# A nanobody on the helical face of a carrier domain

The surface we are looking at belongs to a carrier domain-containing protein from Methylococcaceae. It consists of two helical stretches and an adjoining loop, with hydrophobic side chains lying among charged ones. Our binder is a nanobody of 112 residues.

The target sequence: MTKQQLLRELEILAKAAPGSFDENTRIEGLEGWDSLKTMEFRLLVEEELGRDLDGLKVERARTISDLTILVEDLLEADHP

The starting nanobody: EVQLVESGGGLVQAGGSLRLSCVASGITVSTRSMAWYRQPPGNERDWVATIIRRITDYADSVKGRFTVSRDNAKNTLYLQMNSLEPEDTATYYCWDARSEIWGQGTLVTVSS

The predicted pose of the binder on its target:
């Protein structure tokens, strides 16, 4: 899984337009993001990357980068 | 190569029902975060429904009327549309988040 792929997953979780997120995107402004979506993100990470994320860190994330940094070491390089 | 092919669109009267299919190849639908979008004539593409593992979510305008589901044996995503209204007229698209692939779309026309 690449960082670009992770961003696409986060966009669909948040009901955001495809390609609309960057690292500075604020989670608090996302109408579609709630506690159910944080749980689904944790499940995605466990299933795809094999990491059991701390639920508090996920729930307290303020920006998209706060979520991606939790798994940055497990991400593959983007490929054309 | 990832391909998504929508089908099941057509002309239906208000109050009617249709089931759209999205047949996938190159991916396994049961493991993907996927969505249905629609583009009404002359408008931008709007989000309709999302399926992420066991979680489904719907736009307020379709909640209670539309249901997204999967058939893993057929590698197919479905959109069951009930109580259709003229405002549901659009081309409906299936989308896979990870591959960033859209289907070609299937036209749904709801007459009053």
């Amino acid at each position: 899984m690449t960082k670009q792929q992770l961003l696409r997953e986060l966009e669909i979780l948040a009901k955001a337009a495809p390609g609309s997120f960057d690292e500075n995107t604020r989670i608090e402004g996302l109408e579609g993001w709630d506690s159910l979506k944080t749980m689904e993100f944790r499940l995605l990470v466990e299933e795809e990357l094999g990491r059991d994320l701390d639920g508090l860190k996920v729930e307290r994330a303020r920006t998209i980068s706060d979520l991606t940094i939790l798994v940055e070491d497990l991400l593959e390089a983007d490929h054309p | 190569e990832v391909q998504l092919v929508e089908s099941g669109g057509g002309l239906v009267q208000a109050g009617g029902s249709l089931r759209l299919s999205c047949v996938a190849s190159g991916i396994t639908v049961s493991t993907r975060s996927m969505a249905w979008y629609r583009q009404p004539p002359g408008n931008e593409r709007d989000w309709v429904a999302t399926i992420i593992r066991r979680i489904t979510d719907y736009a307020d305008s379709v909640k209670g009327r539309f249901t997204v589901s999967r058939d893993n044996a057929k590698n197919t995503l479905y959109l069951q549309m009930n109580s259709l209204e003229p405002e549901d007229t659009a081309t409906y698209y299936c989308w896979d988040a990870r591959s960033e692939i859209w289907g070609q779309g299937t036209l749904v026309t709801v007459s009053s």

Residues are numbered sequentially along each chain, without an antibody numbering scheme. All the structures and outcomes here come from computation, and none from measurement. In each round, a script makes replacements in the binder, and we compare the variant with the best design so far, which we call the template.

## The loops around target I12

Round 1 combines S33→G and I55→D. In CDR1, S33 hydrogen-bonds to target E9 and rests against I12, while I55 in CDR2 touches target L36. The result: a predicted worse binder, with no reliable placement on the target. Losing the serine hydroxyl could be responsible, as could putting a charge beside a leucine. The template stays.

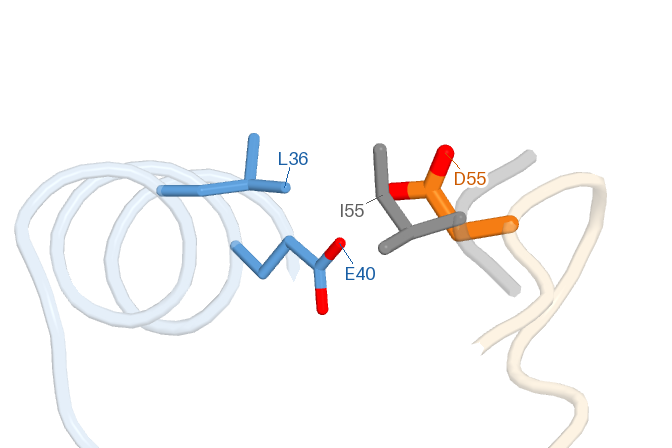
I55→D near target L36 and E40, with the old side chain in gray, the new one in orange and target residues in blue. Dashes in these pictures mark polar contacts in a single prediction; the discussion ignores those that don't recur across predictions.

Round 2 tries M34→L and Y58→E. M34 in CDR1 only grazes target I12, and Y58 in CDR2 has no lasting contact. This variant, modelled in complex with the target, is seemingly no different as a binder. The new side chains are just as uninvolved, which probably explains it, although binder A97 picks up target E9. Neither replacement is kept.

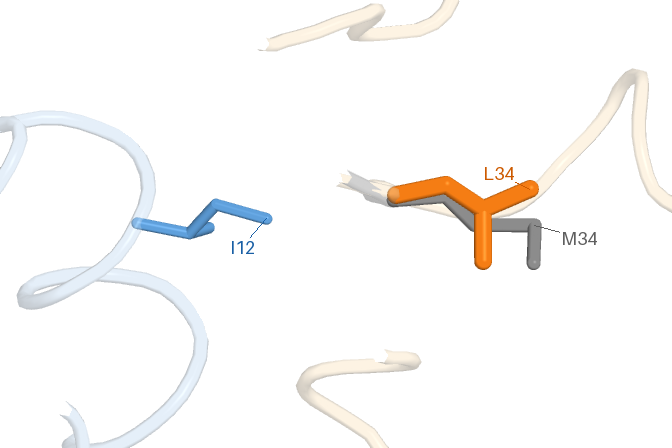
M34→L beside target I12.

Round 3 pairs Y58→E with A97→L. Y58 is off the interface, while A97 in CDR3 sits against target R8 and I12. The predicted effect on binding is negative, and no convincing complex forms. Since the previous variant tolerated E58, suspicion falls on the leucine, which may be too large for this spot against the helix.

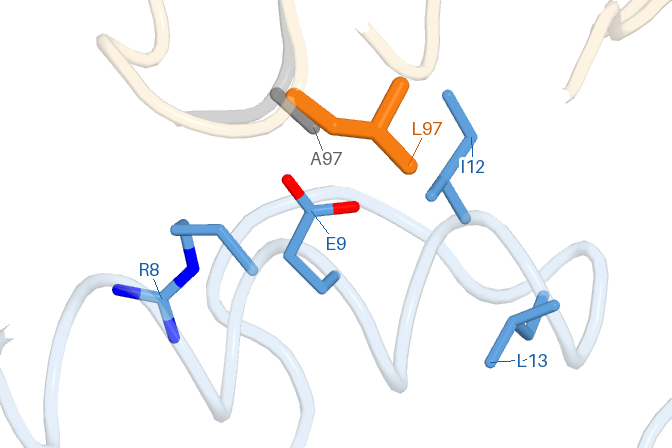
A97→L overlaid on the template's pose, near target R8, E9, I12 and L13.

Round 4 brings S33→D, I55→K and Y58→W, altering the serine bonded to target E9, the isoleucine on target L36 and the uninvolved tyrosine. Together: a worse binder in the prediction, without a dependable pose. An aspartate facing E9 could be repelled, but we cannot separate that from the other replacements.

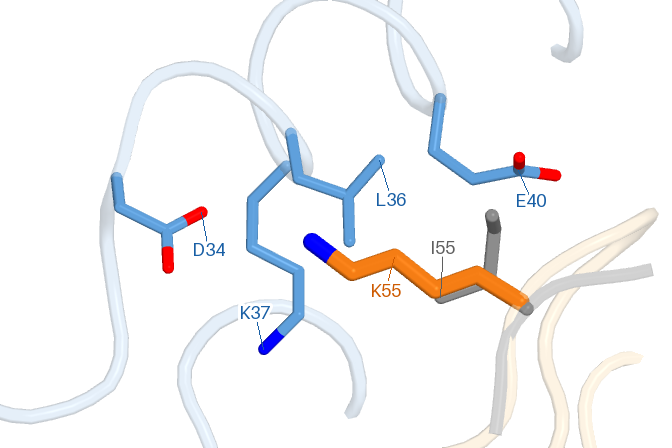
I55→K overlaid on the template's pose, near target D34, L36, K37 and E40.

Round 5 makes D57→Q and A97→D. D57 in CDR2 forms salt bridges with target K15 and K37, and A97 touches target R8 and I12. Modelled with the target, the variant is seemingly a weaker binder, and its position is uncertain. Glutamine gives up the charge that suits the lysines, while aspartate brings charge next to I12. Either could hurt, and we still have our starting template.

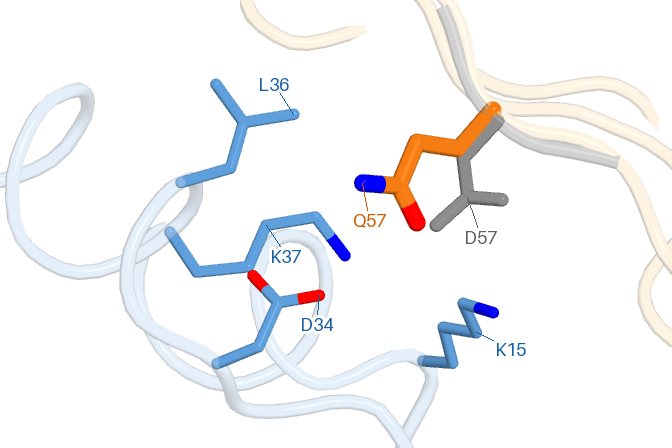
D57→Q overlaid on the template's pose, near target K15, D34, L36 and K37.

## CDR2 and the surface around target L13 and K15

Round 6 is a single replacement, T50→M, at a CDR2 residue that leans on target I12. Its predicted effect on binding is positive, and this becomes the template.

Methionine reaches both I12 and L13, so a longer, flexible, nonpolar side chain probably covers this hydrophobic patch more fully. The surroundings adjust too. Binder W47 hydrogen-bonds to the backbone of target I12, and the backbone of binder Y58 bonds to target K15, although binder K63 now lies near that like charge. Binder S33, I55 and R98 lose their respective contacts with target I12, L36 and E9.

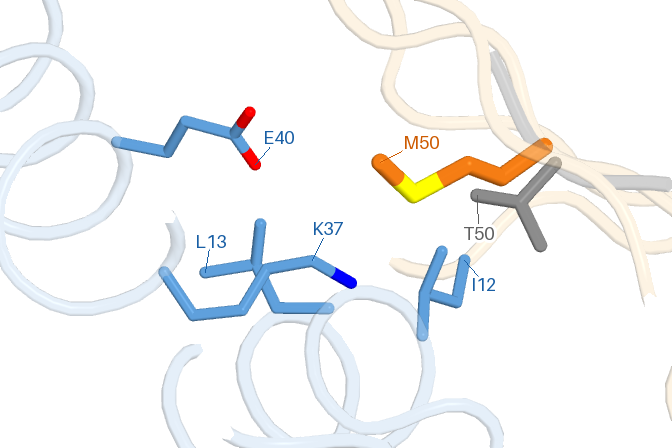
T50→M among target I12, L13, K37 and E40.

Round 7 changes I52, a CDR2 residue also lying on target I12 and L13. I52→Y: a far worse binder by prediction, with no credible pose. The patch that accepts methionine from position 50 may have no room here for a rigid ring and its hydroxyl.

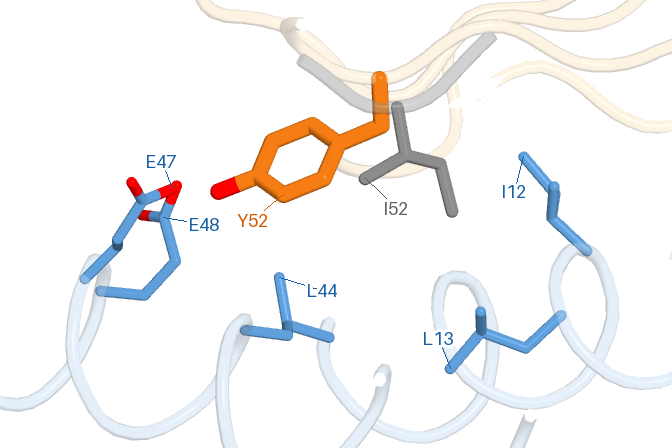
I52→Y overlaid on the template's pose, near target I12, L13, L44, E47 and E48.

Round 8 combines S33→N, I55→R and R98→M. S33 bonds to target E9, and I55 now rests on target E40. R98 in CDR3 touches target M1 and Q5, bonds to Q5 through its backbone, and pairs with E48. The modelled variant is seemingly a much weaker binder and finds no settled position. Losing the charge at 98 is one plausible cause, and crowding at 33 or 55 is another.

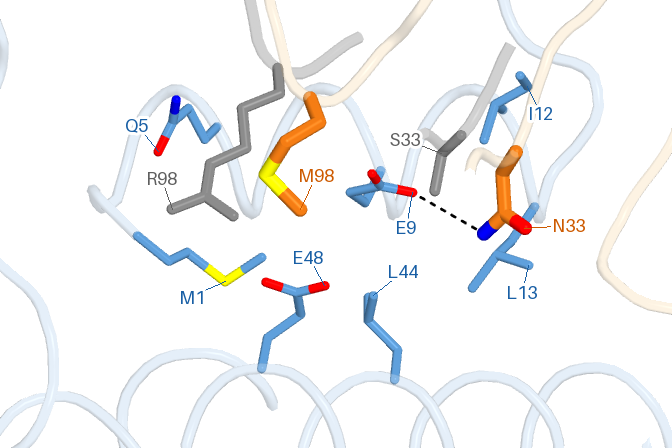
R98→M and S33→N, with target M1, Q5, E9, I12 and E48 among the residues drawn.

Round 9 makes R53→K and D57→Y in CDR2. R53 forms salt bridges with target E47 and E48, as D57 does with target K15 and K37. The predicted effect on binding is strongly negative, and the pose is unreliable. Lysine preserves its charge while tyrosine does not, so position 57 is the likelier culprit, though it is not tested alone here.

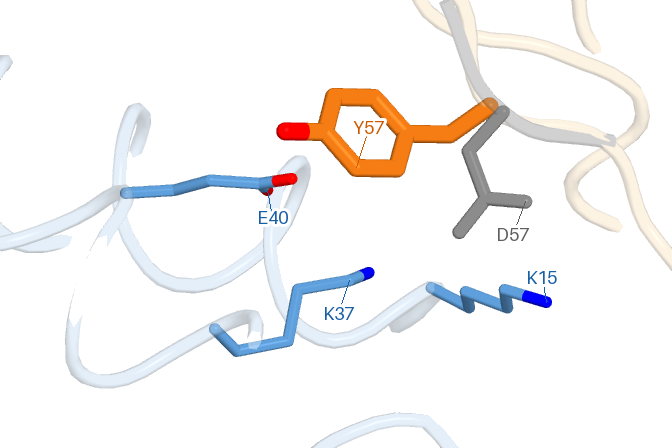
D57→Y overlaid on the template's pose, near target K15, K37 and E40.

Round 10 changes only S33, the hydrogen-bond partner of target E9. S33→Y: a predicted far worse binder, with no trustworthy complex. Tyrosine also has a hydroxyl, but carries it much farther out on a bulky ring. This position apparently needs a polar group close to the backbone.

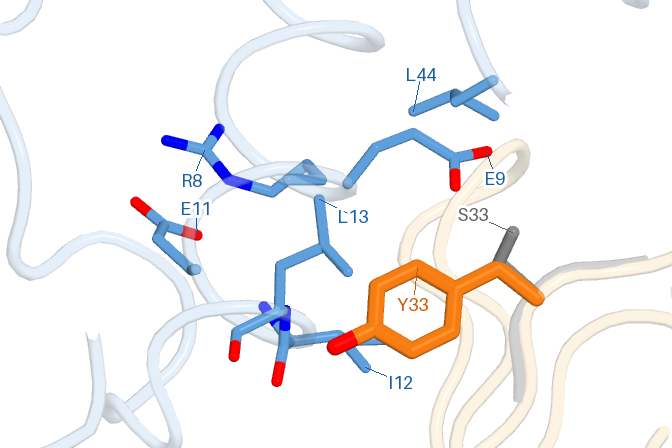
S33→Y overlaid on the template's pose, near target R8, E9, I12 and L13.

Round 11 tries Y58→D, at a residue that bonds to target K15 through its backbone. In the modelled complex, this is seemingly a weaker binder. The backbone bond survives, binder R53 gains target L44, and binder I55 gains L36 and K37. However, binder W47 loses its bond to target I12. That may matter, but the contacts do not clearly explain the decline, particularly since glutamate at 58 was tolerated in the earlier template.

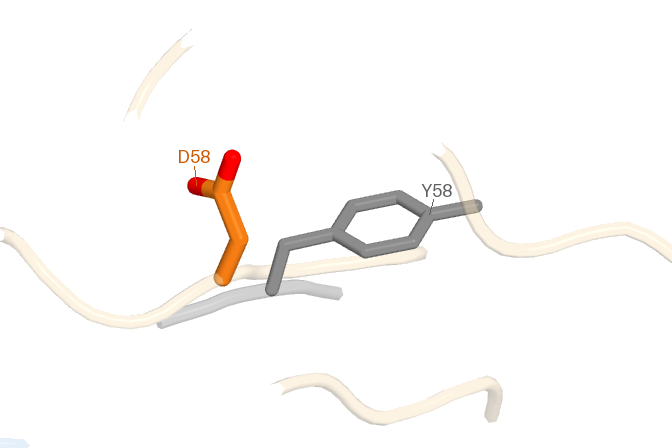
Y58→D, with no target residue near enough to be drawn.

Round 12 combines S33→L, I55→R and D57→E, at residues meeting target E9, E40 and the K15/K37 pair, respectively. The expected effect on binding is strongly negative, with no well-defined pose. Leucine cannot supply serine's hydrogen bond, and glutamate keeps the charge but changes its reach. We cannot apportion the blame, and the template remains the T50→M design.

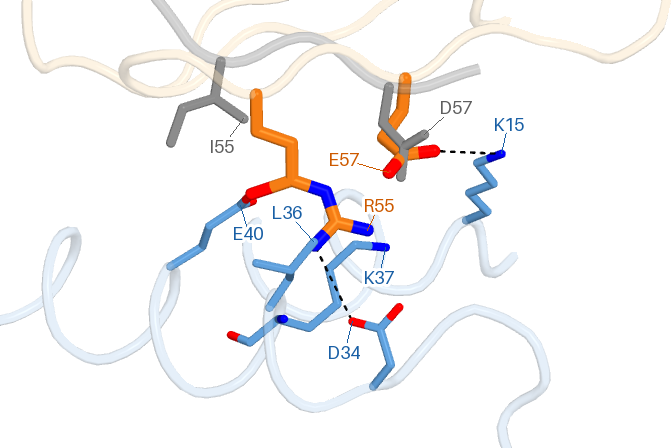
I55→R and D57→E near target K15, D34, L36, K37 and E40.

## The helix from target E40 to E48

Round 13 makes R53→M and I55→L. R53 lies against target E47 and pairs with E47 and E48, while I55 touches target E40. The pair: a predicted better binder, and our new template.

M53 gives up the salt bridges and lies across target L43, L44 and E47, while L55 stays on E40. Covering those leucines may be worth more than exposed charge pairs, which compete with water. Still, the replacements arrive together, so neither gets sole credit.

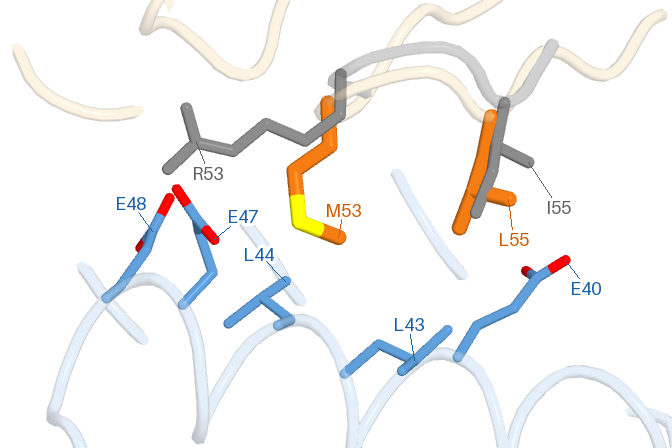
R53→M and I55→L along target E40, L43, L44, E47 and E48.

Round 14 brings R32→S, R54→S and R98→K. R32 in CDR1 and R54 in CDR2 have no persistent target contacts. R98 touches target Q5, bonds to it through the backbone, and pairs with E48. Modelled with the target, this variant is seemingly a stronger binder, and we carry all three replacements forward.

K98 keeps those interactions and adds a salt bridge to target E9, while the serines stay off the interface. Binder Y37 gains contact with target I12 as binder M50 and W95 lose it. The added charge pair may help, but so may shedding positive charge near a target with basic residues of its own.

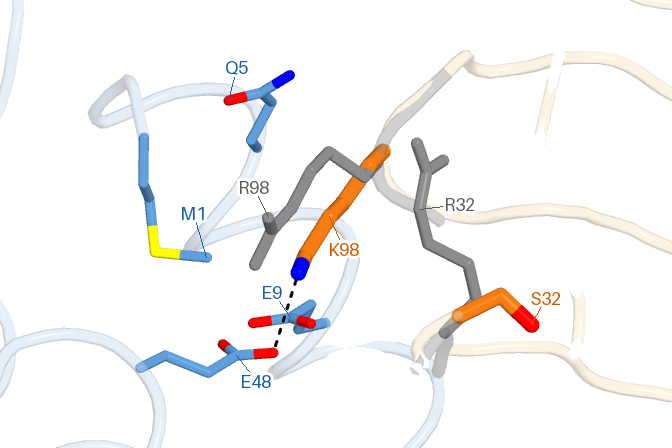
R98→K and R32→S, with target M1, Q5, E9 and E48.

## The charged edges and the patch between them

Round 15 tries D57→W alone, at the aspartate that pairs with target K15 and K37. The predicted effect on binding is strongly negative, and no reliable pose remains. With this position isolated, we can infer that the lysines favor a compact acid over a large neutral ring, though charge and size change together.

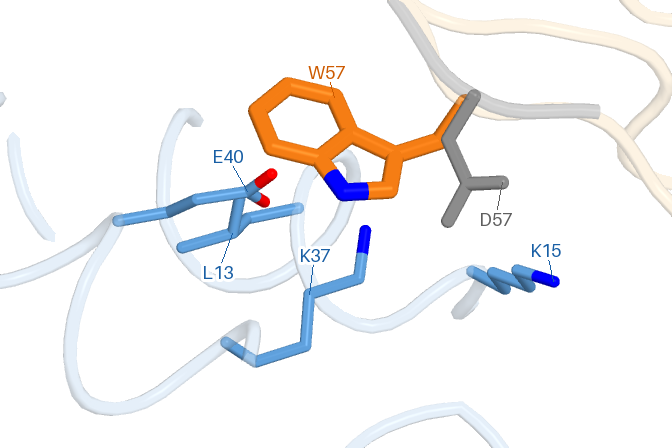
D57→W overlaid on the template's pose, near target L13, K15, K37 and E40.

Round 16 combines Y58→V, K98→R and E100→T. Y58 makes its backbone bond to target K15, and K98 engages target Q5, E9 and E48. E100 in CDR3 hydrogen-bonds to target Q4 and forms a salt bridge with R8. Together: a worse binder in the prediction.

R98 reproduces the lysine's contacts, so the bridge to E9 is not unique to lysine. V58 hardly reaches K15, and T100 merely rests on R8. Those lost polar interactions are the likely cost, despite a new salt bridge from binder D60 to target K15.

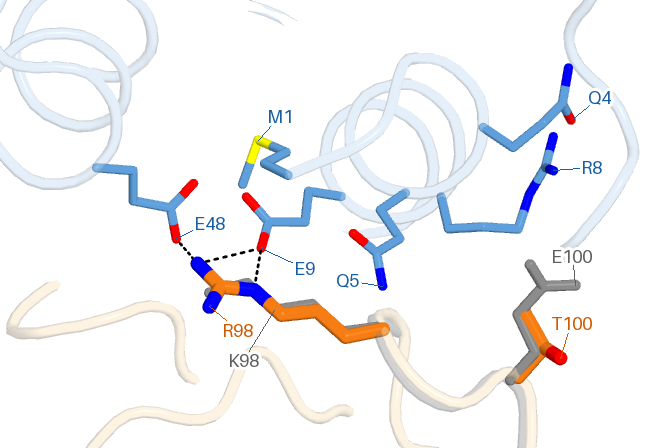
K98→R and E100→T near target Q4, Q5, R8, E9 and E48.

Round 17 makes M50→T, M53→R and A97→V. M50 touches target L13, M53 covers target L43, L44 and E47, and A97 sits on target R8 and E9. The modelled variant is seemingly a much weaker binder, with no convincing placement. Reverting the methionines presumably sacrifices hydrophobic contact. Yet the starting design held a pose with T50 and R53, so crowding by valine may contribute as well.

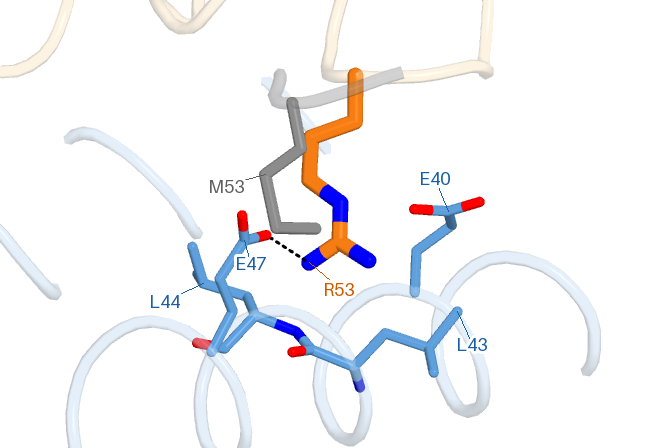
M53→R beside target E40, L43, L44 and E47.

Round 18 tries K98→L and E100→L, at the residues that pair with target E9 and E48 and with target R8, respectively. The predicted effect on binding is negative. L98 retains only its contact with target Q5, and L100 leaves the interface. Binder M50 regains target I12 while binder Y37 loses it. Leucines probably cannot stand in for complementary charges on this polar edge.

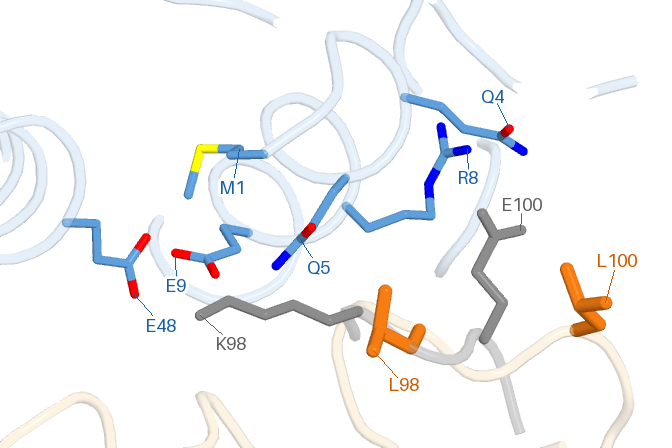
K98→L and E100→L near target Q4, Q5, R8, E9 and E48.

Round 19 changes M50, which rests against target L13. M50→Q: a predicted far worse binder, lacking a dependable pose. Glutamine has similar length, so reach alone seems insufficient. Its amide would need hydrogen-bond partners that a leucine side chain cannot provide.

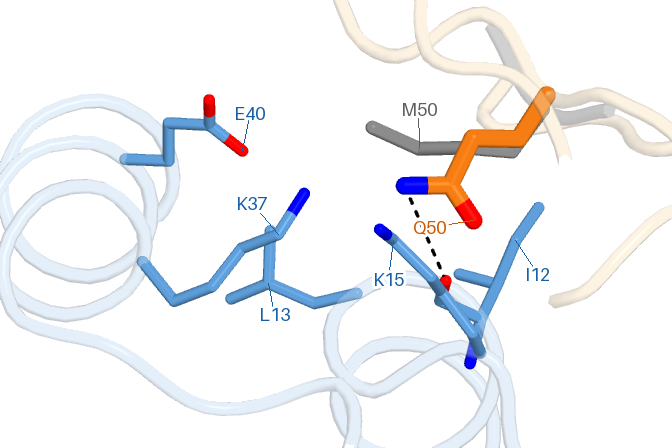
M50→Q near target I12, L13, K15, K37 and E40.

## The whole interface

The best design is the template from round 14, carrying R32→S, T50→M, R53→M, R54→S, I55→L and R98→K. It is predicted to bind far better than the start, with a confidently modelled interface.

Its sequence: EVQLVESGGGLVQAGGSLRLSCVASGITVSTSSMAWYRQPPGNERDWVAMIIMSLTDYADSVKGRFTVSRDNAKNTLYLQMNSLEPEDTATYYCWDAKSEIWGQGTLVTVSS

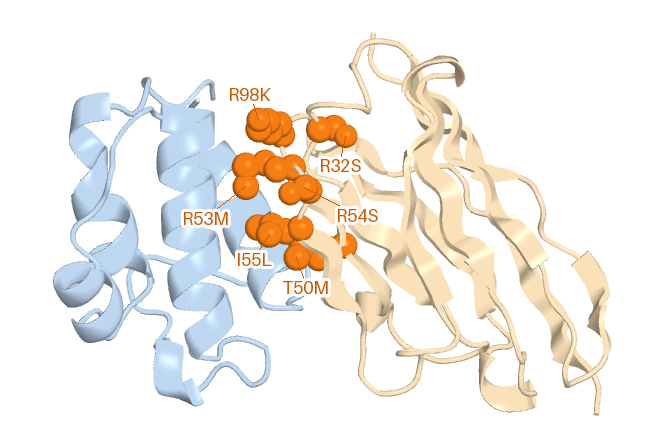
The final complex, with the target in pale blue, the binder in pale orange and side chains that differ from the start as orange spheres.

So what does this target want? The predictions favor a nonpolar centre, with binder M50, I52 and M53 covering target I12, L13, L43 and L44, and binder L55 alongside on target E40. The framework extends this contact: binder Y37 and W47 meet target I12, and binder Y37 and W102 join W95 of CDR3 on target P18.

Around that centre, they favor matched charges. Binder D57 faces target K15 and K37, a basic residue at binder position 98 faces E9 and E48, and binder E100 faces Q4 and R8. Close against the helix, they favor small residues, with binder S33 bonding to target E9 and binder A97 tucked against R8 and E9.

The changes to avoid are large rings at binder positions 33, 52 and 57, an amide at 50, and aspartate in place of Y58. Enlarging A97 and stripping the charges from 98 and 100 also look unfavorable, although that evidence comes only from combined replacements.